# Editing a minibinder against an RNA 2',3'-cyclic phosphodiesterase

The starting design is a 65-residue helical minibinder set against strands and loops of an RNA 2',3'-cyclic phosphodiesterase from Candidatus Pacearchaeota. All structures and binding effects here are computed, with no experimental measurements behind them.

Target (possibly one domain of the enzyme): MRCFAALDLPREVMNHIHDIQNQIKKQNLFTGKFTDIETLHLTLKFLGEISEEKVGEVKKRLREIKFSPFGVGLGRVGAFPSNYKGYVRVIWVELIGAYNLQKQIDGALKDIFPPEFRFMGHITLARVKSVGDKKALIEYLKHIKPKELRFNVDKFFLKKSTLHPEGPVYEDLESYGLEE

Starting design: EEIIDLTEENVIKIAEKNLGDEDVEFLKDKKNVKYYLKEIKELLKEYGKKPTKAEVFMALATLMQ

Predicted starting complex, target first:
């Protein structure tokens, strides 16, 4: 099964991100697919396709993480890759504050998964198929000013991703509470 | 873990198993798979060893996010 560790978002944050998605869509600066509002999330770690036995091991290790609740907030809007001439694959909004939890997840899964190489907390807004004028798109994204919404994180999830004709479907396999 | 050669074909195979159809179609374009193969090689260069499938996937997922 295809698995990943993630943060969920409060409804207010999802609604604001959806408004940003609509603003970007109206500019008609690229072709692609916008993330469904109900599937918006921050990915903490991709695990890829793993066996049920390995999922069991992942759960055991994630249950042992001890970490206090913490605040996160929206940051800037941007794109990946940032340095590939003439191409954009992903449009995102930054979510700031999850780095230390992500490090704990990498530590807990040491020896069964490599660490994230360059973790930057982000929420995917859209996946790009083609862009006519990358420079115009990047300049537009730089001028977007998300609300400085902050929220408290008190849990994270292990999720399963399944491909369906209308897009990916996510299932929560387990949740992990954060406590003092 | 399974050692794998860093080739365009193997990057596409890893993507087909682990990523969505849109990402796979993107990588089947020669310009795109060449770009990501180069970037994967740079990320994994610091490890000094032949990579596992898991390491190549993690590098690919990092770069395509």
């Amino acid at each position: 099964m295809r698995c990943f560790a993630a943060l969920d978002l409060p409804r207010e944050v999802m609604n604001h991100i959806h408004d940003i998605q609509n603003q970007i869509k109206k500019q008609n600066l690229f072709t692609g697919k916008f993330t469904d509002i109900e599937t918006l999330h921050l990915t903490l770690k991709f695990l890829g396709e793993i066996s049920e036995e390995k999922v069991g091991e992942v759960k055991k290790r994630l249950r042992e993480i001890k970490f206090s609740p913490f605040g996160v907030g929206l940051g800037r809007v941007g794109a990946f890759p940032s340095n590939y001439k003439g191409y954009v694959r992903v449009i995102w909004v930054e979510l700031i504050g999850a780095y230390n939890l992500q490090k704990q997840i990498d530590g807990a899964l040491k020896d069964i998964f490599p660490p994230e190489f360059r973790f930057m907390g982000h929420i995917t807004l859209a996946r790009v198929k083609s862009v006519g004028d990358k420079k115009a798109l990047i300049e537009y994204l730089k001028h977007i000013k998300p609300k400085e919404l902050r929220f408290n994180v008190d849990k994270f999830f292990l999720k399963k991703s399944t491909l369906h004709p209308e897009g990916p479907v996510y299932e929560d396999l387990e949740s992990y509470g954060l406590e003092e | 873990e399974e050692i794998i050669d860093l080739t365009e074909e193997n990057v596409i195979k890893i993507a087909e198993k682990n990523l969505g159809d849109e990402d796979v179609e993107f990588l089947k374009d020669k310009k795109n798979v060449k770009y990501y193969l180069k970037e994967i090689k740079e990320l994994l260069k610091e490890y000094g060893k032949k990579p596992t499938k898991a390491e190549v996937f993690m590098a690919l997922a990092t770069l395509m996010q």

Binder helix 4 lies across target Phe46 and the Pro114–Phe117 loop, which helix 3 also reaches. The end of helix 1 meets target Arg2 and Glu49, while helix 2 faces target Arg89 and Arg127. Each candidate edits the incumbent, the best design so far, and is compared with it.

## 1. M58R

Binder Met58, in helix 4, rests on target Pro114, Glu116 and Phe117. After M58R, does binding go down?

Prediction: No, it rises greatly, and this candidate becomes the incumbent. Arg58 keeps that packing, forms a salt bridge with target Glu116 and hydrogen-bonds to the backbone of target Phe46 and Pro114. These polar gains probably outweigh repulsion from nearby target Lys45.

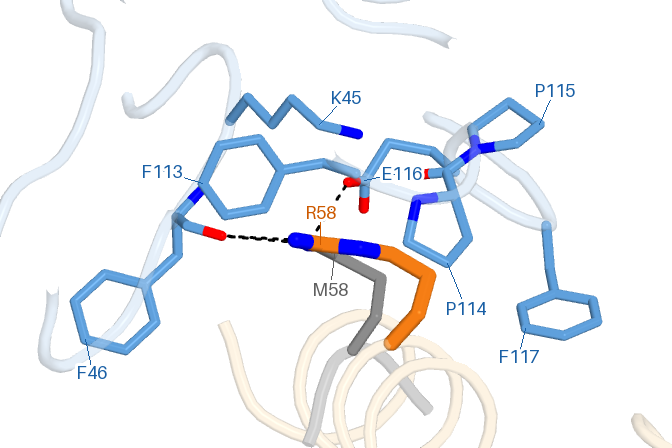
M58R beside target Lys45, Phe46 and Phe113–Phe117, with the old side chain gray, the new one orange and target residues blue. The close-ups each come from a single predicted structure, whose polar contacts are dashed; the text goes by what most predictions agree on, which may be fewer bonds.

## 2. A54F

Binder Ala54, in helix 4, sits against target Pro114. How does A54F look for binding?

Prediction: Very poor; binding deteriorates sharply, and no reliable pose emerges. The ring may be too bulky for this spot.

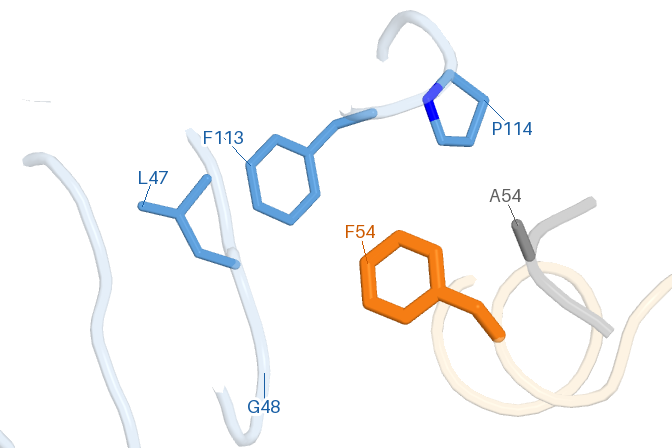
A54F with target Leu47, Gly48, Phe113 and Pro114.

## 3. K17Y+A59L

Binder Lys17, in helix 1, grazes target Glu49, and binder Ala59, in helix 4, lies on target Phe117. Would you keep K17Y+A59L or drop it?

Prediction: Drop it; binding suffers badly. The binder shifts, Tyr17 only brushes target Leu47 and Gly48, and Leu59 has no lasting contact. Leucine might crowd the target loop, but either edit could be responsible.

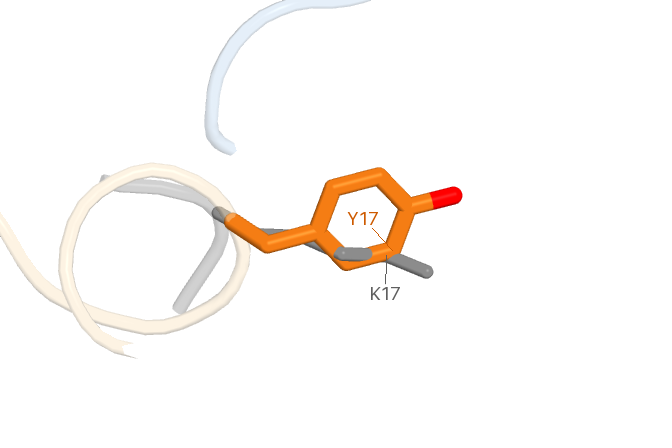
K17Y, with the old binder laid onto the new pose and no target residue near enough to draw.

## 4. L43W+Y47I

Binder Leu43 and Tyr47, in helix 3, both press on target Phe117. Does L43W+Y47I lower binding?

Prediction: Yes, it goes down. The pose moves, and neither new residue holds contact with the target. Both are hydrophobic, so shape probably matters around target Phe117, though their effects cannot be separated.

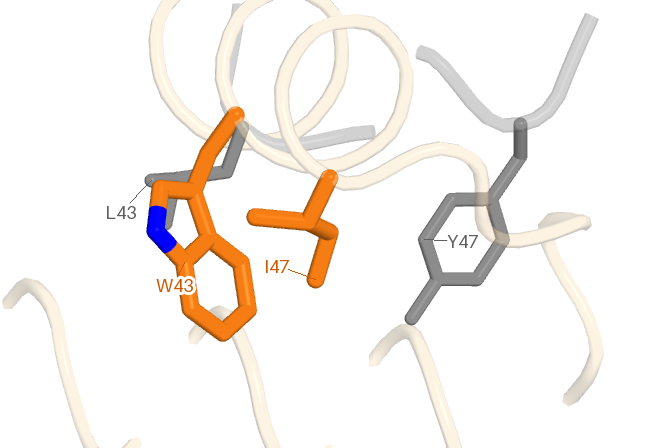
L43W+Y47I, with the old binder laid onto the new pose and no target residue within drawing range.

## 5. F57N

Binder Phe57, in helix 4, covers target strand residues Phe46, Leu47 and Gly48. How does F57N look?

Prediction: Poor; binding falls steeply, and the placement becomes uncertain. A small polar amide probably cannot replace the ring's broad nonpolar contact.

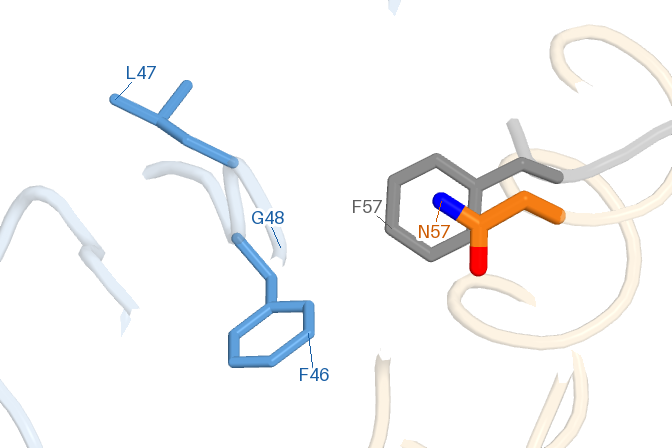
F57N with target Phe46, Leu47 and Gly48.

## 6. M64D

Binder Met64, in helix 4, leans on target Arg89 and hydrogen-bonds to it through its own backbone. Would you keep M64D or drop it?

Prediction: Drop it; binding is much weaker, with no dependable pose. Aspartate looks like a natural partner for arginine, but methionine's long nonpolar chain may matter more here.

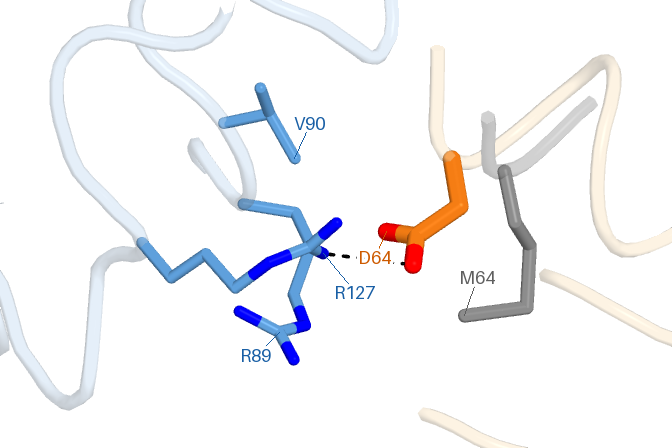
M64D with target Arg89, Val90 and Arg127.

## 7. E39F

Binder Glu39, in helix 3, makes only glancing contact with target Asn83. After E39F, does binding decline?

Prediction: Yes, steeply, and the binder cannot be placed with confidence. So light an original contact does not explain the loss.

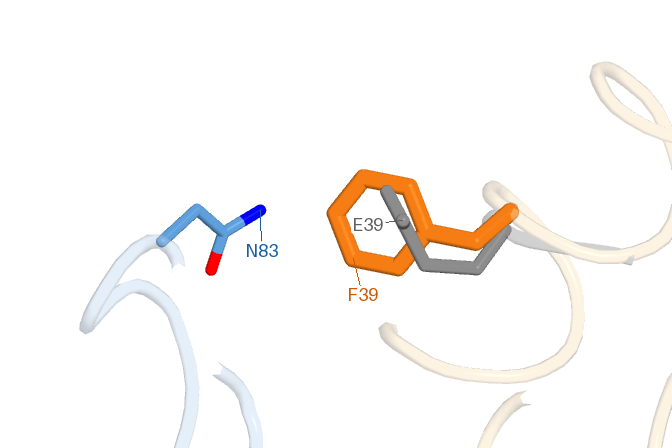
E39F near target Asn83, with the variant laid onto the earlier pose.

## 8. D23L

Binder Asp23, in helix 2, forms a salt bridge with target Arg127. How does D23L look for binding?

Prediction: Poor; binding deteriorates. Leu23 merely skims target Arg89 and Arg127. The backbone of binder Gln65 gains a hydrogen bond to target Arg127, but this apparently cannot replace the charge pairing.

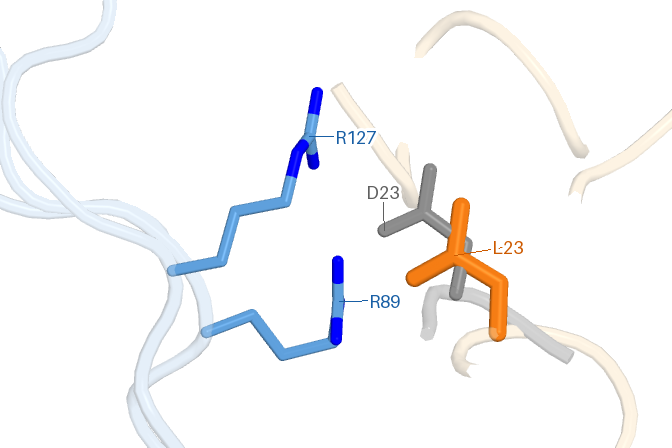
D23L with target Arg89 and Arg127.

## 9. F26Q+R58H

Binder Phe26, in helix 2, lies against target Arg89, while binder Arg58 links target Phe46 to the Pro114–Phe117 loop. Is F26Q+R58H one to keep or drop?

Prediction: Drop it; binding suffers heavily, and no convincing pose remains. Glutamine lacks an aromatic face, and histidine is shorter than arginine and mostly uncharged. Either loss could account for the result.

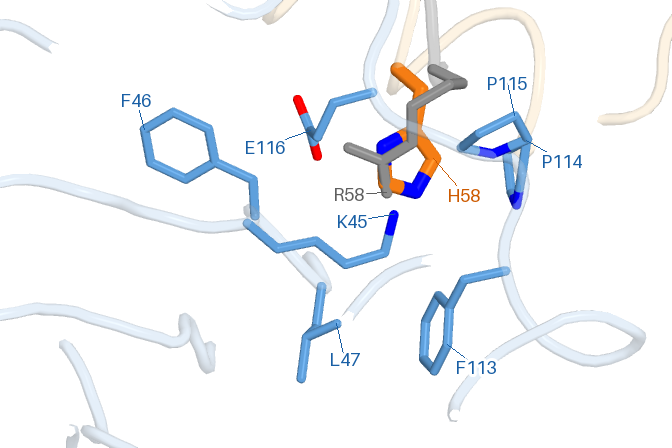
R58H with target Lys45–Leu47 and Phe113–Glu116.

## 10. E39M

Binder Glu39 just reaches target Asn83. Does E39M bring binding down?

Prediction: Yes, a long way, leaving the pose in doubt. Flexible methionine fares like phenylalanine, hinting that losing the charge or adding nonpolar surface is the trouble. The contacts do not settle this.

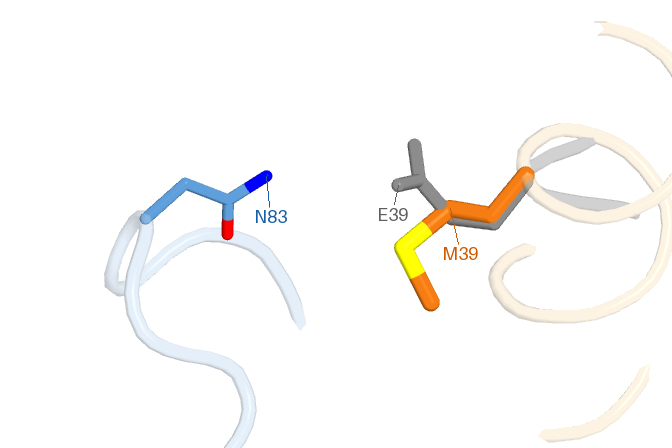
E39M near target Asn83, with the variant laid onto the earlier pose.

## 11. F57Q

Binder Phe57 rests on target Phe46–Gly48. What is the outlook for F57Q?

Prediction: Very poor; binding drops sharply, without a trustworthy pose. Glutamine reaches farther than asparagine, so the shared problem is probably a polar amide replacing a nonpolar ring.

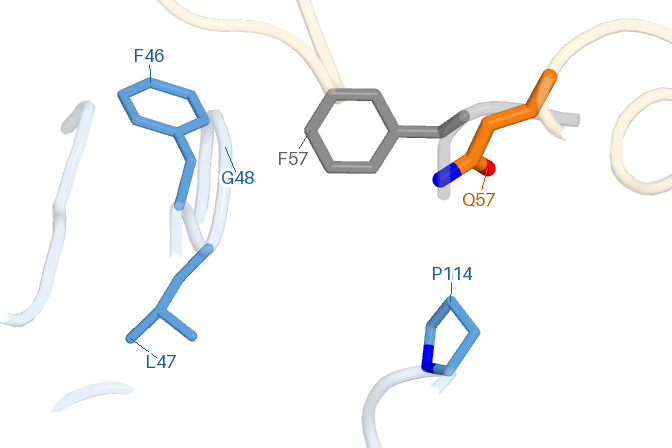
F57Q with target Phe46–Gly48 and Pro114.

## 12. F57Y

Tyrosine adds a hydroxyl to the binder ring that covers target Phe46–Gly48. Would you keep F57Y or drop it?

Prediction: Drop it; binding suffers, though less than with the amides. The binder shifts, and Tyr57 leaves the strand for target Pro114. The original site may have no room or partner for a hydroxyl.

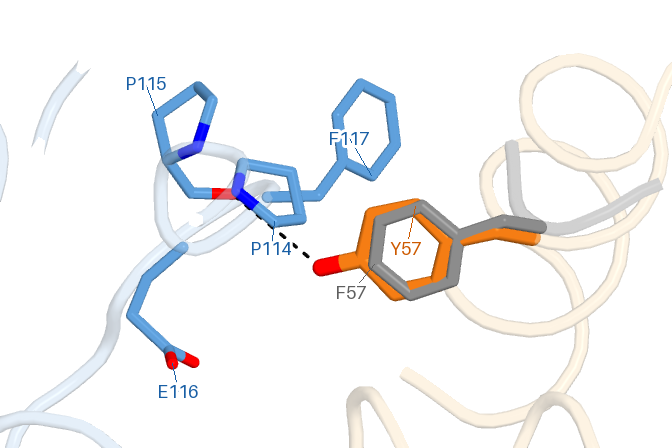
F57Y with target Pro114–Phe117, the old binder laid onto the new pose.

## 13. F57K

Lysine offers a long, positively charged chain where binder Phe57 meets target Phe46–Gly48. After F57K, does binding go down?

Prediction: Yes, greatly, and no pose is credible. Every replacement tried here is more polar than phenylalanine, suggesting that this patch prefers a wholly nonpolar partner.

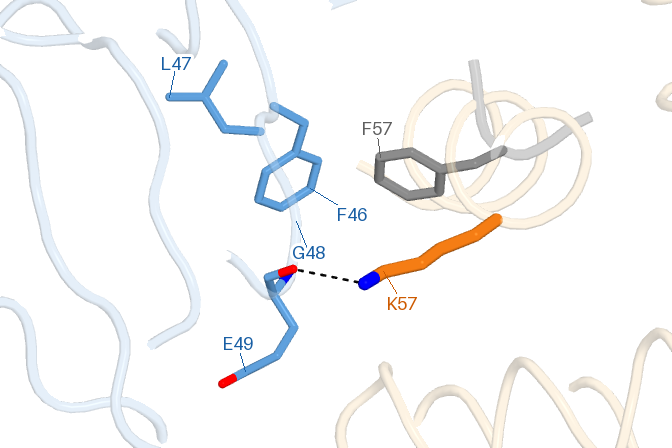
F57K with target Phe46–Glu49.

## 14. D29S+E39L

Binder Asp29, in a loop, has no lasting target contact, and binder Glu39 grazes target Asn83. How does D29S+E39L look?

Prediction: Poor; binding deteriorates, and the binder docks differently. Ser29 stays free, while Leu39 meets target Pro81, Tyr87 and Arg89. A nonpolar residue at 39 may disfavor the original placement, although the paired edit clouds that inference.

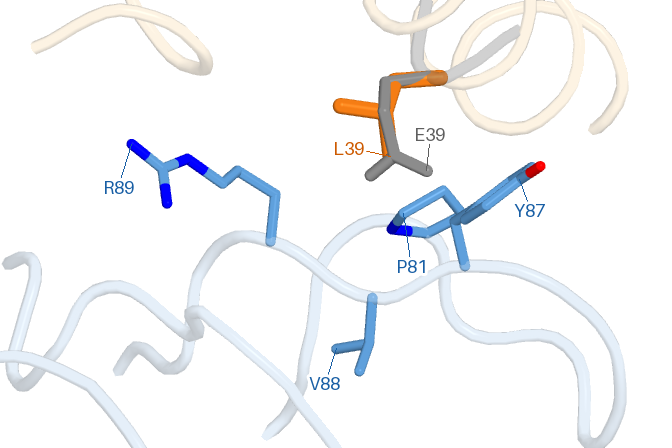
E39L with target Pro81 and Tyr87–Arg89, the old binder laid onto the new pose.

## 15. L44F

Binder Leu44, in helix 3, nestles against target Phe117. Would you keep L44F or drop it?

Prediction: Drop it; binding suffers severely. Phe44 finds no steady partner, and as the pose slides, binder Asn18 and Leu19 lose contacts along the target's Phe46–Glu49 strand. The larger ring probably upsets a close fit.

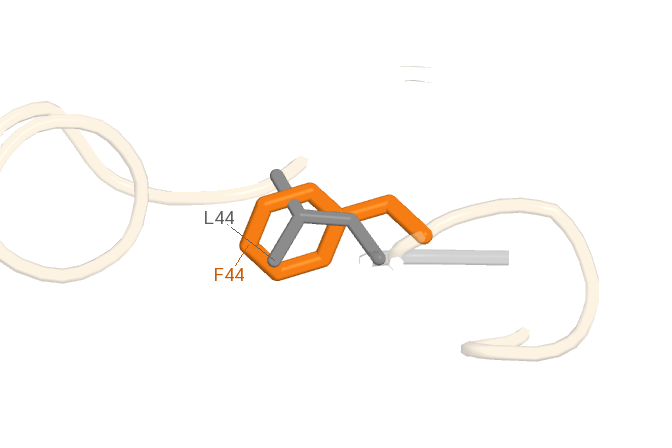
L44F, with the old binder laid onto the new pose and no target residue close enough to show.

## 16. E55L

Binder Glu55, in helix 4, lightly brushes target Pro114 and Phe117. Does E55L reduce binding?

Prediction: No, it goes up substantially, making this the incumbent. Leu55 settles on target Pro114, and binder Tyr47 gains a hydrogen bond to the backbone of target Phe117, although binder Arg58 loses its bond to the Pro114 backbone. Leucine probably suits the nonpolar proline ring better than a carboxylate does.

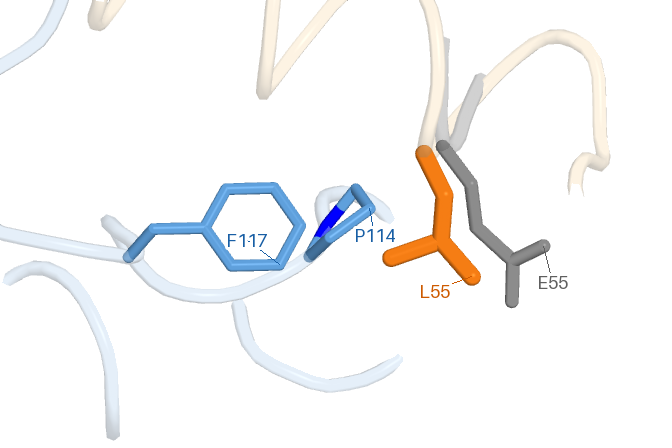
E55L with target Pro114 and Phe117.

## 17. A54E+L55N

Binder Ala54 and Leu55 both lie against target Pro114. How does A54E+L55N look for binding?

Prediction: Poor; binding deteriorates. Glu54 still rests on target Pro114, but Asn55 only skims it and target Phe117. This fits a nonpolar preference at 55, though the larger, charged residue at 54 may contribute.

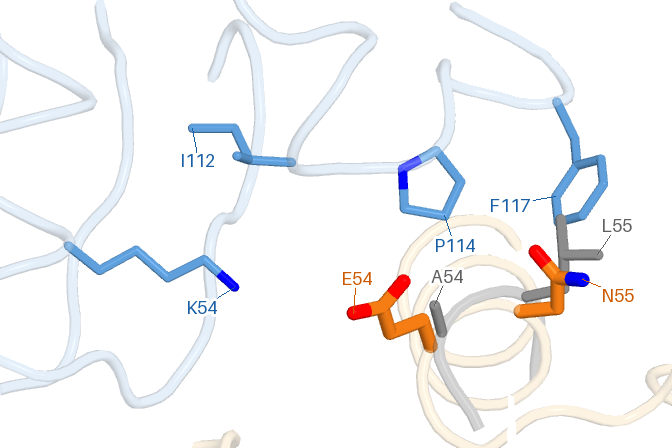
A54E+L55N with target Lys54, Ile112, Pro114 and Phe117.

## 18. N32R+E46R

In binder helix 3, Asn32 makes no steady target contact, and Glu46 grazes target Arg118. Would you keep N32R+E46R or drop it?

Prediction: Keep it; binding improves, and this becomes the incumbent. Arg32 lies on target Tyr87 and hydrogen-bonds to the backbone of target Lys129, while binder Arg46 sits near the like charge of target Arg118. Arg32's reach offers a plausible explanation, but neither edit is tested alone.

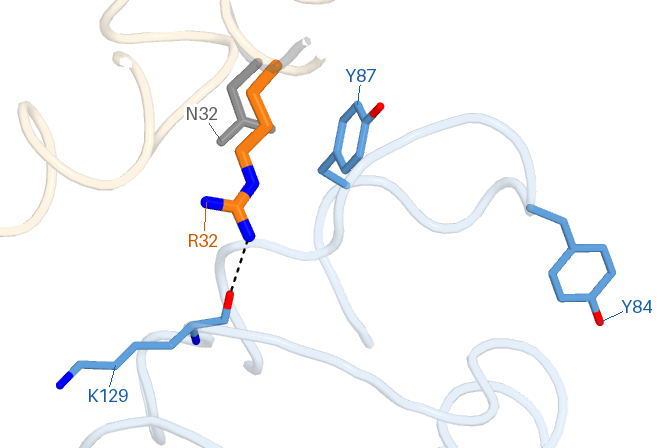
N32R with target Tyr84, Tyr87 and Lys129.

## What this target wants from a binder

The best design carries M58R+E55L+N32R+E46R. It has a confidently modelled interface and is predicted to bind far better than the start.

Final design: EEIIDLTEENVIKIAEKNLGDEDVEFLKDKKRVKYYLKEIKELLKRYGKKPTKALVFRALATLMQ

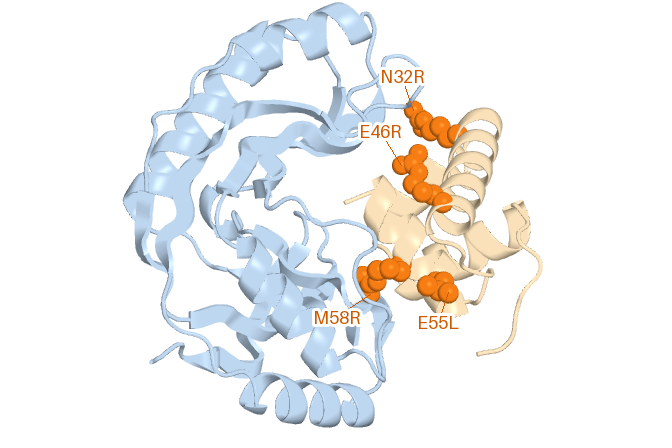
The final complex, with the target pale blue, the binder pale orange and side chains that differ from the start as orange spheres.

The predictions favor an interface centered on binder helix 4: phenylalanine at 57 over target Phe46–Gly48, arginine at 58 pairing with target Glu116 and nearby backbone, and leucine at 55 on target Pro114. They also favor small alanine at 54 and a snug fit around target Phe117, supplied by binder Leu43, Leu44, Tyr47 and Ala59. Of those four, only Leu44 is tested alone.

Near target Arg89 and Arg127, they favor keeping binder Asp23 for its charge and Met64 over aspartate. Binder Phe26 and the Arg32–Arg46 pair belong to the best design, but their individual contributions are unresolved.

The changes predicted to weaken binding, and so to avoid, are polar groups at binder position 57, larger rings at 44 or 54, loss of the acid at 23, and nonpolar replacements at 39, even though that residue hardly meets the target.